# Designing a minibinder against a protein adenylyltransferase

The target is a protein adenylyltransferase.

Target sequence: MKRLEEIQEILRQKKPILREKFKVKEIGIFGSFVRGEEKDTSDLDILVELERPVGLIKFVGLQNYLSDELGEKVDLVTKSALKPRIKKNILSEVVYI

Starting binder: SEEERRRRRIFRMLKFIFGGDDDDDDDEDDKDIERLAESALRVIKRNGLMSEEEIEKLMREAQ

Modelled complex:
């Protein structure tokens, strides 16, 4: 199974926990992993939308949770943090779970 | 150790700046402080919560 396919499957399995505990409304993968350009050292870019804003500590907790469950170094990003110049490109490639 | 104290200082500085009232932090597990500080810095940088200049100043002051 390809690295991306394994990540997608794990995220599908964890979706109820993400929704209930972390209030995740939407979650997707973007960047090098979806473009097939990832290296062994690549971070996994994950785009998230939350039902309501959370503080720094809870957001870091979600990032660490995902890193642990996926076995990858996760960079967690909100839609509001995407710079306008690149937002369109990222949204065109994101693979939602 | 000296690096553990530095990481704890960084984490406390970040909680002060961002007002970490979402979770109770008096019970922090020492084994995870280095990870929490590093992860918080990555979140801050990737999501634009502090400028690069502010991050550099914070890192210098934590030495």
């Amino acid at each position: 199974m390809k690295r991306l396919e394994e990540i997608q499957e794990i995220l599908r399995q964890k979706k109820p926990i993400l929704r209930e505990k972390f209030k995740v409304k939407e979650i997707g993968i973007f960047g090098s992993f979806v473009r097939g350009e990832e290296k062994d050292t690549s971070d996994l870019d994950i785009l998230v939308e939350l039902e309501r804003p959370v503080g720094l500590i809870k957001f870091v907790g979600l990032q660490n949770y995902l890193s642990d469950e996926l076995g990858e170094k996760v960079d967690l990003v909100t839609k509001s943090a995407l710079k306008p110049r690149i937002k369109k490109n990222i949204l065109s490639e994101v693979v939602y779970i | 150790s000296e690096e553990e104290r530095r990481r704890r200082r960084i984490f406390r500085m970040l909680k002060f700046i961002f007002g970490g009232d979402d979770d109770d932090d008096d019970d922090e597990d020492d084994k995870d402080i280095e990870r929490l500080a590093e992860s918080a810095l990555r979140v801050i940088k990737r999501n634009g919560l502090m400028s690069e200049e502010e991050i550099e100043k914070l890192m210098r002051e934590a030495q």

All structures and binding effects here are predicted by computation, not measured in a laboratory.

## Design 1: F11D and R35T

In the starting binder, Phe11 rests against target Ile57, while Arg35 hydrogen-bonds to the backbone of target Asn64 and forms a salt bridge with Asp68. By your best estimate, do F11D and R35T strengthen, weaken or preserve binding?

They weaken it greatly, by this estimate. The binder can no longer be placed with confidence. Losing a hydrophobic contact and a salt bridge together is a plausible cause, though neither mutation is isolated.

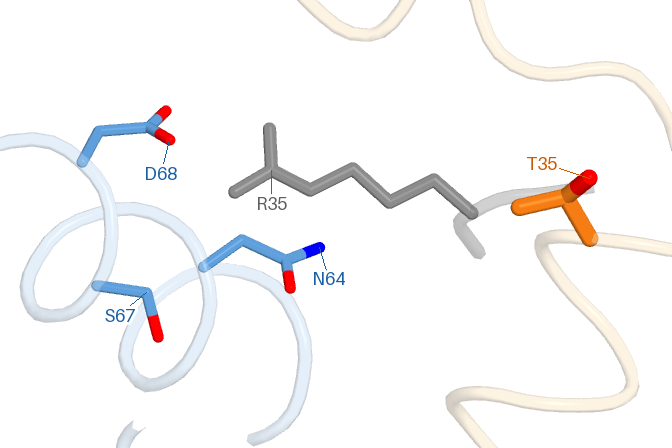
R35T near target Asn64, Ser67 and Asp68, with the old side chain gray, the new one orange and target residues blue. Only one of the repeated predictions is pictured each time, with dashes for its possible hydrogen bonds; the text follows the consensus of the predictions, so the two can differ.

## Design 2: E28L and I44V

The binder's loop residue Glu28 has no steady target contact, and Ile44, in its second helix, touches target Leu56. Would you say E28L with I44V raises binding?

It does, in the prediction, and both mutations carry forward. Leu28 meets target Ile57, and Val44 still touches Leu56. Binder Phe18 gains a backbone-to-backbone hydrogen bond with target Leu56, and binder Asp23 bonds to the backbone of Ile57. Added hydrophobic contact and a smaller side chain may together let the binder settle more snugly.

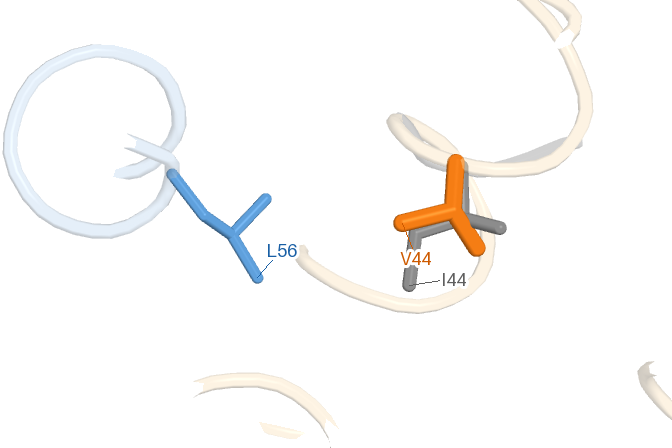
I44V beside target Leu56.

## Design 3: R7Y and D26E

Neither Arg7, in the binder's first helix, nor Asp26, in its loop, touches the target steadily. Should R7Y and D26E be avoided?

No, they boost predicted binding, and this becomes the best design so far. Tyr7 finds no steady partner, but Glu26 lies against target Ile57 and forms a salt bridge with Lys58. Glutamate's extra methylene probably supplies the reach, although Tyr7 could contribute indirectly.

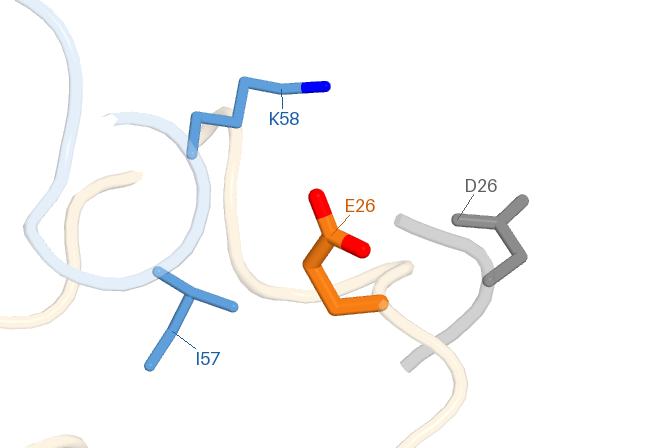
D26E beside target Ile57 and Lys58.

## Design 4: D23E and N47Q

Binder Asp23 hydrogen-bonds to the target backbone at Leu56, Ile57 and Lys58, where a helix begins. Binder Asn47 does so at Leu76 and Thr78, on a strand. What consequence do you predict for target engagement from D23E and N47Q?

Probably weaker engagement, according to the model. Glu23 has no steady contact, and Gln47 only grazes the target, although binder Asp21 and Asp24 gain salt bridges to target Lys58. Hydrogen bonds to a backbone need precise geometry, which longer side chains may achieve less reliably.

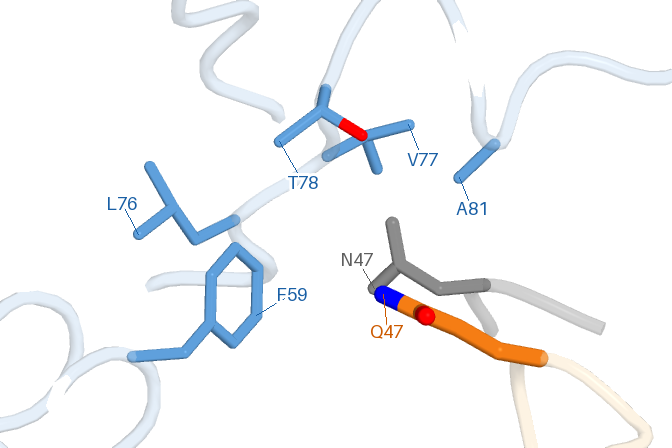
N47Q near target Phe59, Leu76, Val77, Thr78 and Ala81.

## Design 5: D23V and N47F

Besides bonding to the target backbone, binder Asp23 touches target Gly55 and Ile57, and binder Asn47 touches Ala81. Would you estimate that the hydrophobic pair D23V and N47F strengthens, weakens or preserves binding?

It weakens binding, by this estimate. Val23 contacts target Ile57 and Lys58, and Phe47 meets target Phe59. Neither side chain can replace the hydrogen bonds, and the new packing apparently does not compensate.

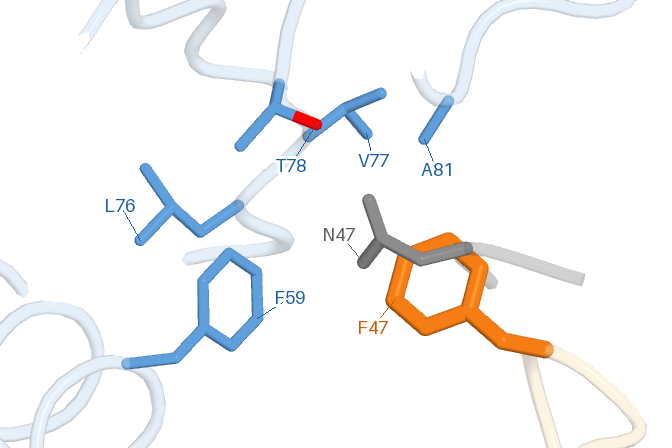
N47F near target Phe59, Leu76, Val77, Thr78 and Ala81.

## Design 6: D21E and D23E

In the binder's loop, Asp21 has no steady partner, while Asp23 holds the start of the target helix. Do D21E and D23E raise binding?

They don't; predicted binding is about flat, and neither is kept. Glu21 stays free, but this time Glu23 bonds to the target backbone from Gly55 through Lys58. Binder Glu26 loses its contacts, and Asp22 its bond to target Gly55. Glutamate thus seems able to fill aspartate's role in some settings, at a cost to its neighbors.

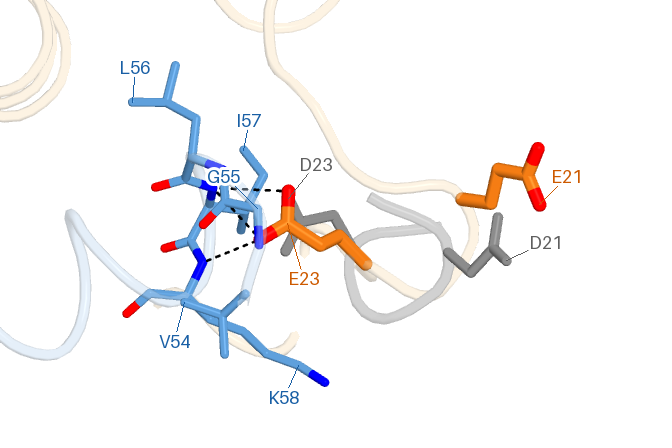
D23E and D21E near target Val54 through Lys58.

## Design 7: D23E and E38K

Binder Asp23 grips the target backbone, whereas Glu38, in the binder's second helix, makes no lasting contact. Should D23E with E38K be avoided?

Yes, modelled binding drops. Neither new residue engages the target steadily, and binder Asp21 and Asp24 pair with target Lys58 instead. The same rearrangement appears in design 4, which suggests D23E as the shared cause.

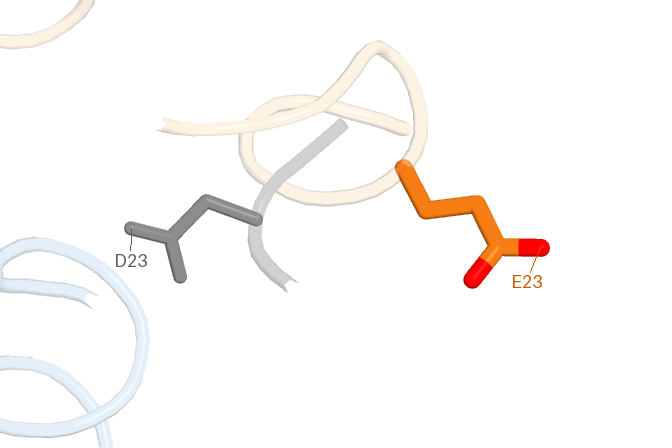
D23E, with the old binder laid onto the new pose and no target residue close enough to draw.

## Design 8: V44I and L58F

Binder Val44 sits against target Leu56, and Leu58, in the binder's third helix, has no steady target contact. What do you predict V44I and L58F do to engagement?

Much weaker engagement is predicted. Ile44 only brushes target Leu56, and binder Phe18 and Asp23 lose their hydrogen bonds to that residue. This fits design 2 in suggesting that valine suits position 44, though the bulkier Phe58 may also disturb the binder's own packing.

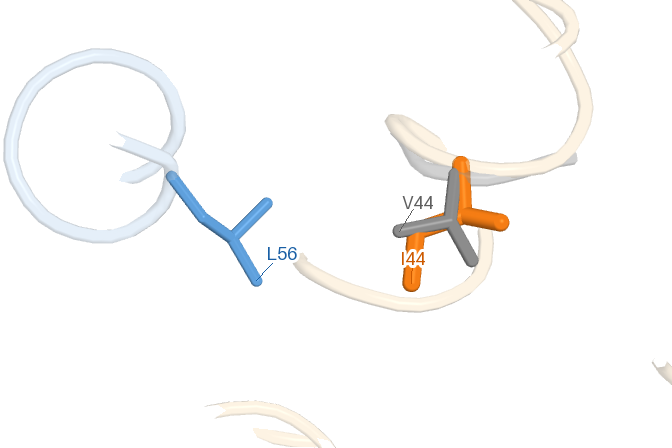
V44I beside target Leu56.

## Design 9: R42I and V43I

Binder Arg42 forms a salt bridge with target Asp75 and bonds to the backbone of Val74, despite lying near the positive Lys73. Binder Val43 nestles against target Leu56, Phe59 and Val60. What is your estimate for R42I with V43I: stronger, weaker or preserved binding?

Far weaker, by this estimate, with no reliable bound arrangement. Isoleucine cannot make arginine's polar contacts, and an extra carbon at position 43 may crowd the hydrophobic patch. Either could be responsible.

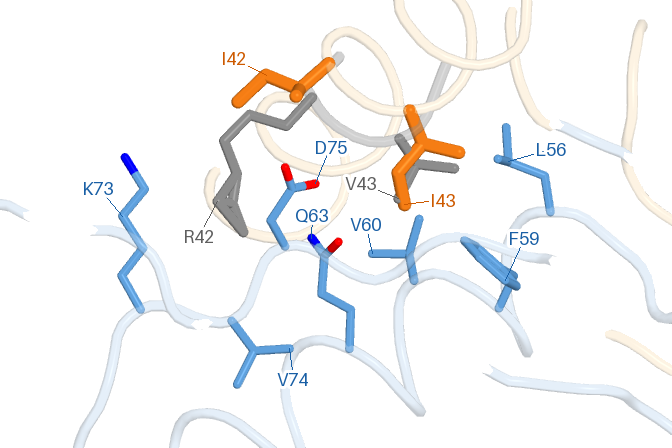
V43I and R42I near target Leu56, Phe59, Val60, Lys73, Val74 and Asp75.

## Design 10: F18H and R46W

Binder Phe18 packs against target Leu56 and shares a backbone hydrogen bond with it. Binder Arg46 pairs with target Asp45 and touches Val77. Can you say whether F18H and R46W raise binding?

They don't; computed binding is roughly unchanged, and the best design so far stands. His18 keeps the packing without the backbone bond. Trp46 touches and hydrogen-bonds to target Asp75, and binder Asn47 adds a bond to Thr78. These gains may offset the losses.

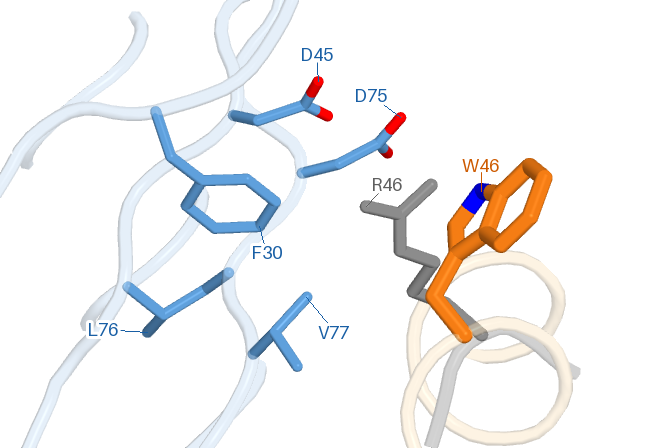
R46W near target Phe30, Asp45, Asp75, Leu76 and Val77.

## Design 11: G19M and D23S

In the binder's loop, Gly19 just brushes target Leu56, and Asp23 bonds to three consecutive target residues. Should G19M and D23S be avoided?

Yes, binding is expected to drop. Neither Met19 nor Ser23 holds a contact, and binder Glu26 leaves target Ile57. Short, neutral serine probably cannot replace a carboxylate at the partially positive start of a helix, and losing glycine may restrict the loop.

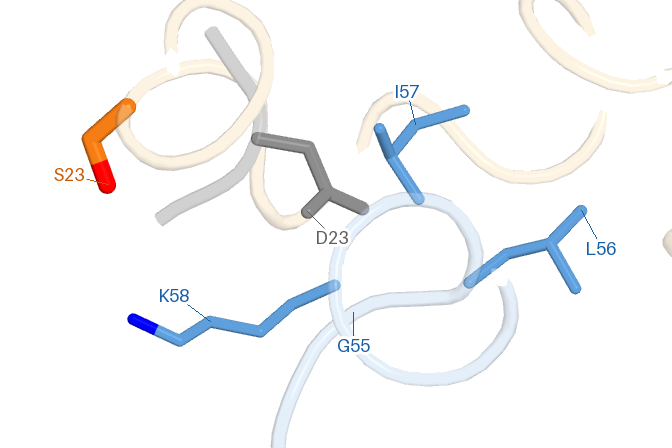
D23S near target Gly55, Leu56, Ile57 and Lys58.

## Design 12: R42K and N47T

Binder Arg42 and Asn47 both hydrogen-bond to the target strand running from Val74 to Thr78. What consequence would you predict from the conservative mutations R42K and N47T?

Probably weaker engagement, as modelled. The binder shifts, and neither Lys42 nor Thr47 makes steady contact. Charge and polarity alone seem insufficient: lysine lacks arginine's broad array of hydrogen-bond donors, and threonine lacks asparagine's amide.

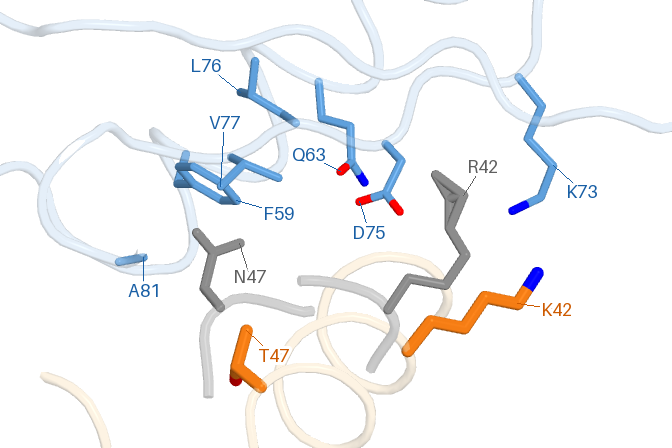
R42K and N47T near target Lys73, Asp75, Leu76, Val77 and Ala81.

## Design 13: F18L and L41K

Binder Phe18 lies against target Leu56, while binder Leu41 has no steady target partner. Do you estimate that F18L and L41K strengthen, weaken or preserve binding?

They weaken it sharply, by this estimate. Leu18 still touches target Leu56, but binder Val43 no longer does, and Glu26 loses its salt bridge to target Lys58. Losing the ring or putting a charge at position 41 may alter how the binder's helices sit, but the contacts do not settle the cause.

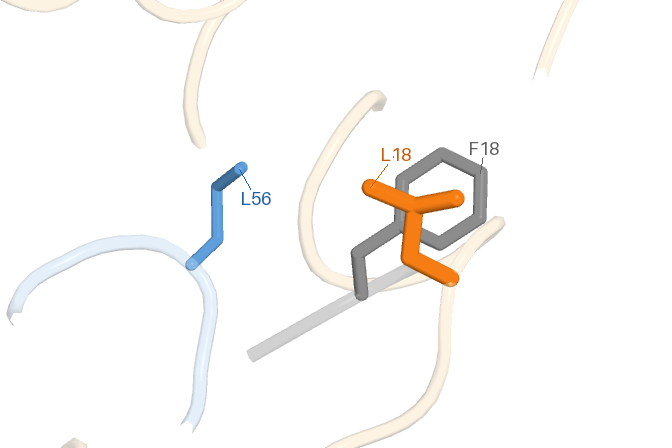
F18L beside target Leu56.

## Design 14: F18N and L36P

Binder Phe18 contacts target Leu56, and Leu36, within the binder's second helix, lightly touches target Val60 and Asn64. Does F18N with L36P raise binding?

It doesn't; it lowers predicted binding greatly. Asn18 only skims target Leu56, Pro36 keeps the faint contacts, and binder Asp23 loses its bonds to target Leu56 and Lys58. Proline may distort the helix, while small, polar asparagine probably covers leucine poorly.

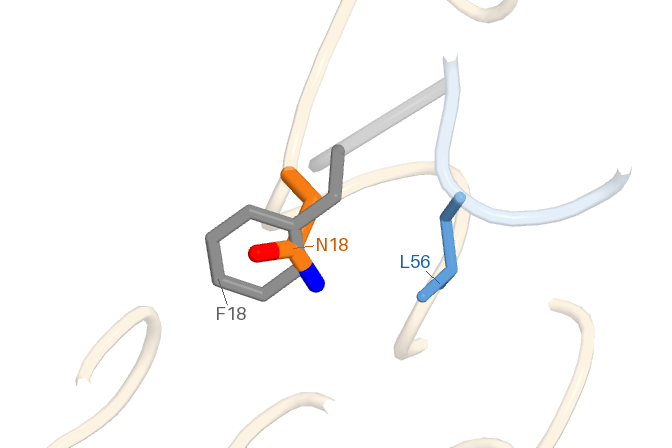
F18N beside target Leu56.

## Design 15: R35Y and V43Q

Binder Arg35 touches target Asn64 and pairs with Asp68, while binder Val43 faces the target's hydrophobic patch. Should R35Y and V43Q be avoided?

Yes, predicted binding falls steeply, and no dependable placement emerges. Glutamine's polar amide is probably costly to bury against target Leu56, Phe59 and Val60, and tyrosine cannot form the salt bridge. Their separate effects are unknown.

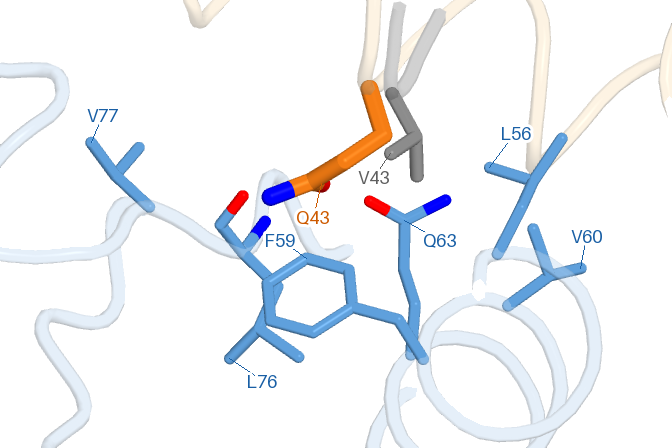
V43Q, with the variant laid onto the earlier design's pose, near target Leu56, Phe59, Val60 and Gln63.

## Design 16: G20H and R35N

Binder Gly20 grazes target Gly55 and Leu56, and binder Arg35 reaches target Asn64 and Asp68. How do you predict G20H and R35N affect engagement?

Weaker engagement is expected. His20 rests on target Gly55, but Asn35 has no steady contact, and binder Phe18, Asp22 and Glu26 lose polar interactions. Asparagine probably lacks the reach and charge that suit position 35, and histidine may unsettle the loop.

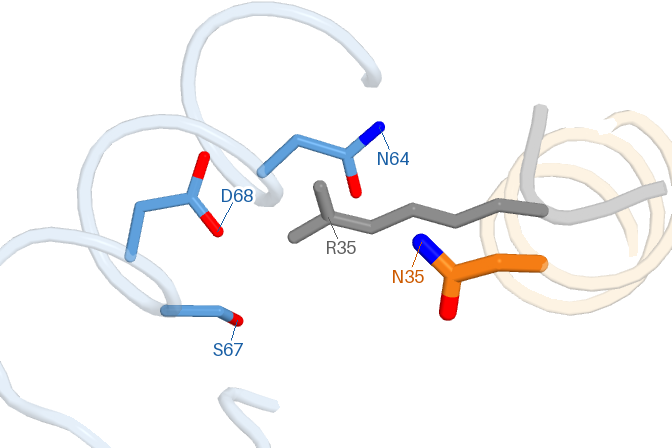
R35N near target Asn64, Ser67 and Asp68.

## Design 17: F11Y and D23E

Binder Phe11 and Asp23 both touch target Ile57, with Asp23 also bonding to its backbone. By your estimate, do F11Y and D23E strengthen, weaken or preserve binding?

They weaken it, in this prediction. Tyr11 retains the packing, but Glu23 disengages, and the loop's contacts rearrange as in designs 4 and 7. That recurrence points to D23E, which is tolerated only alongside D21E among these designs.

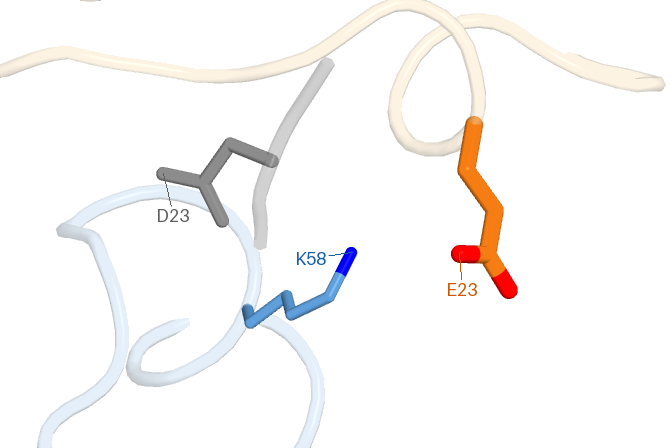
D23E, with the old binder laid onto the new pose and target Lys58 drawn.

## The best design overall

Design 3, carrying R7Y, D26E, E28L and I44V, is the best. It is predicted to bind far better than the starting binder, with a confidently modelled interface.

Final sequence: SEEERRYRRIFRMLKFIFGGDDDDDEDLDDKDIERLAESALRVVKRNGLMSEEEIEKLMREAQ

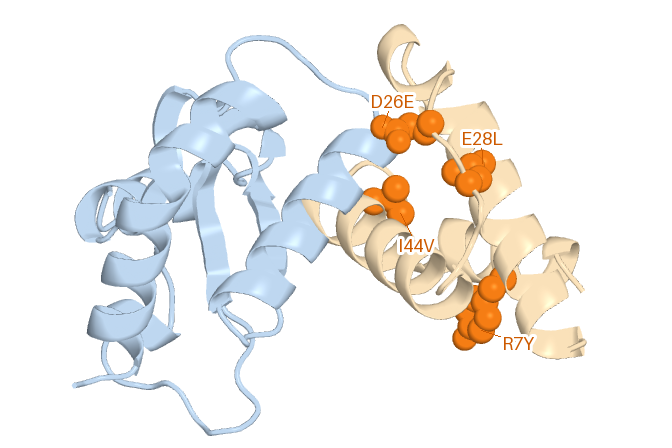
The final complex, with the target pale blue, the binder pale orange and side chains that differ from the start as orange spheres.

## What this target wants from a binder

The predictions favor hydrophobic cover for target Leu56, Ile57, Phe59 and Val60, supplied by aromatic rings at binder positions 11 and 18 and compact valines at 43 and 44. They also favor an acidic binder loop, with Asp23 capping the start of the target helix and Glu26 reaching target Lys58.

Along the binder's second helix, the favored polar residues are Arg35 for target Asp68, Ser39 (never varied) for Asn64, Arg42 for Val74 and Asp75, and Asn47 for the backbone of Leu76 and Thr78. Binder positions 18 and 46 allow some freedom, accepting histidine and tryptophan together.

Because the mutations come in pairs, individual lessons remain inferences. The predictions argue against replacing binder Asp23, even with glutamate, which fits unreliably. They also disfavor replacing Arg35, Arg42, Asn47 or the loop glycines, enlarging either valine, removing the rings at 11 and 18, and putting proline into the second helix.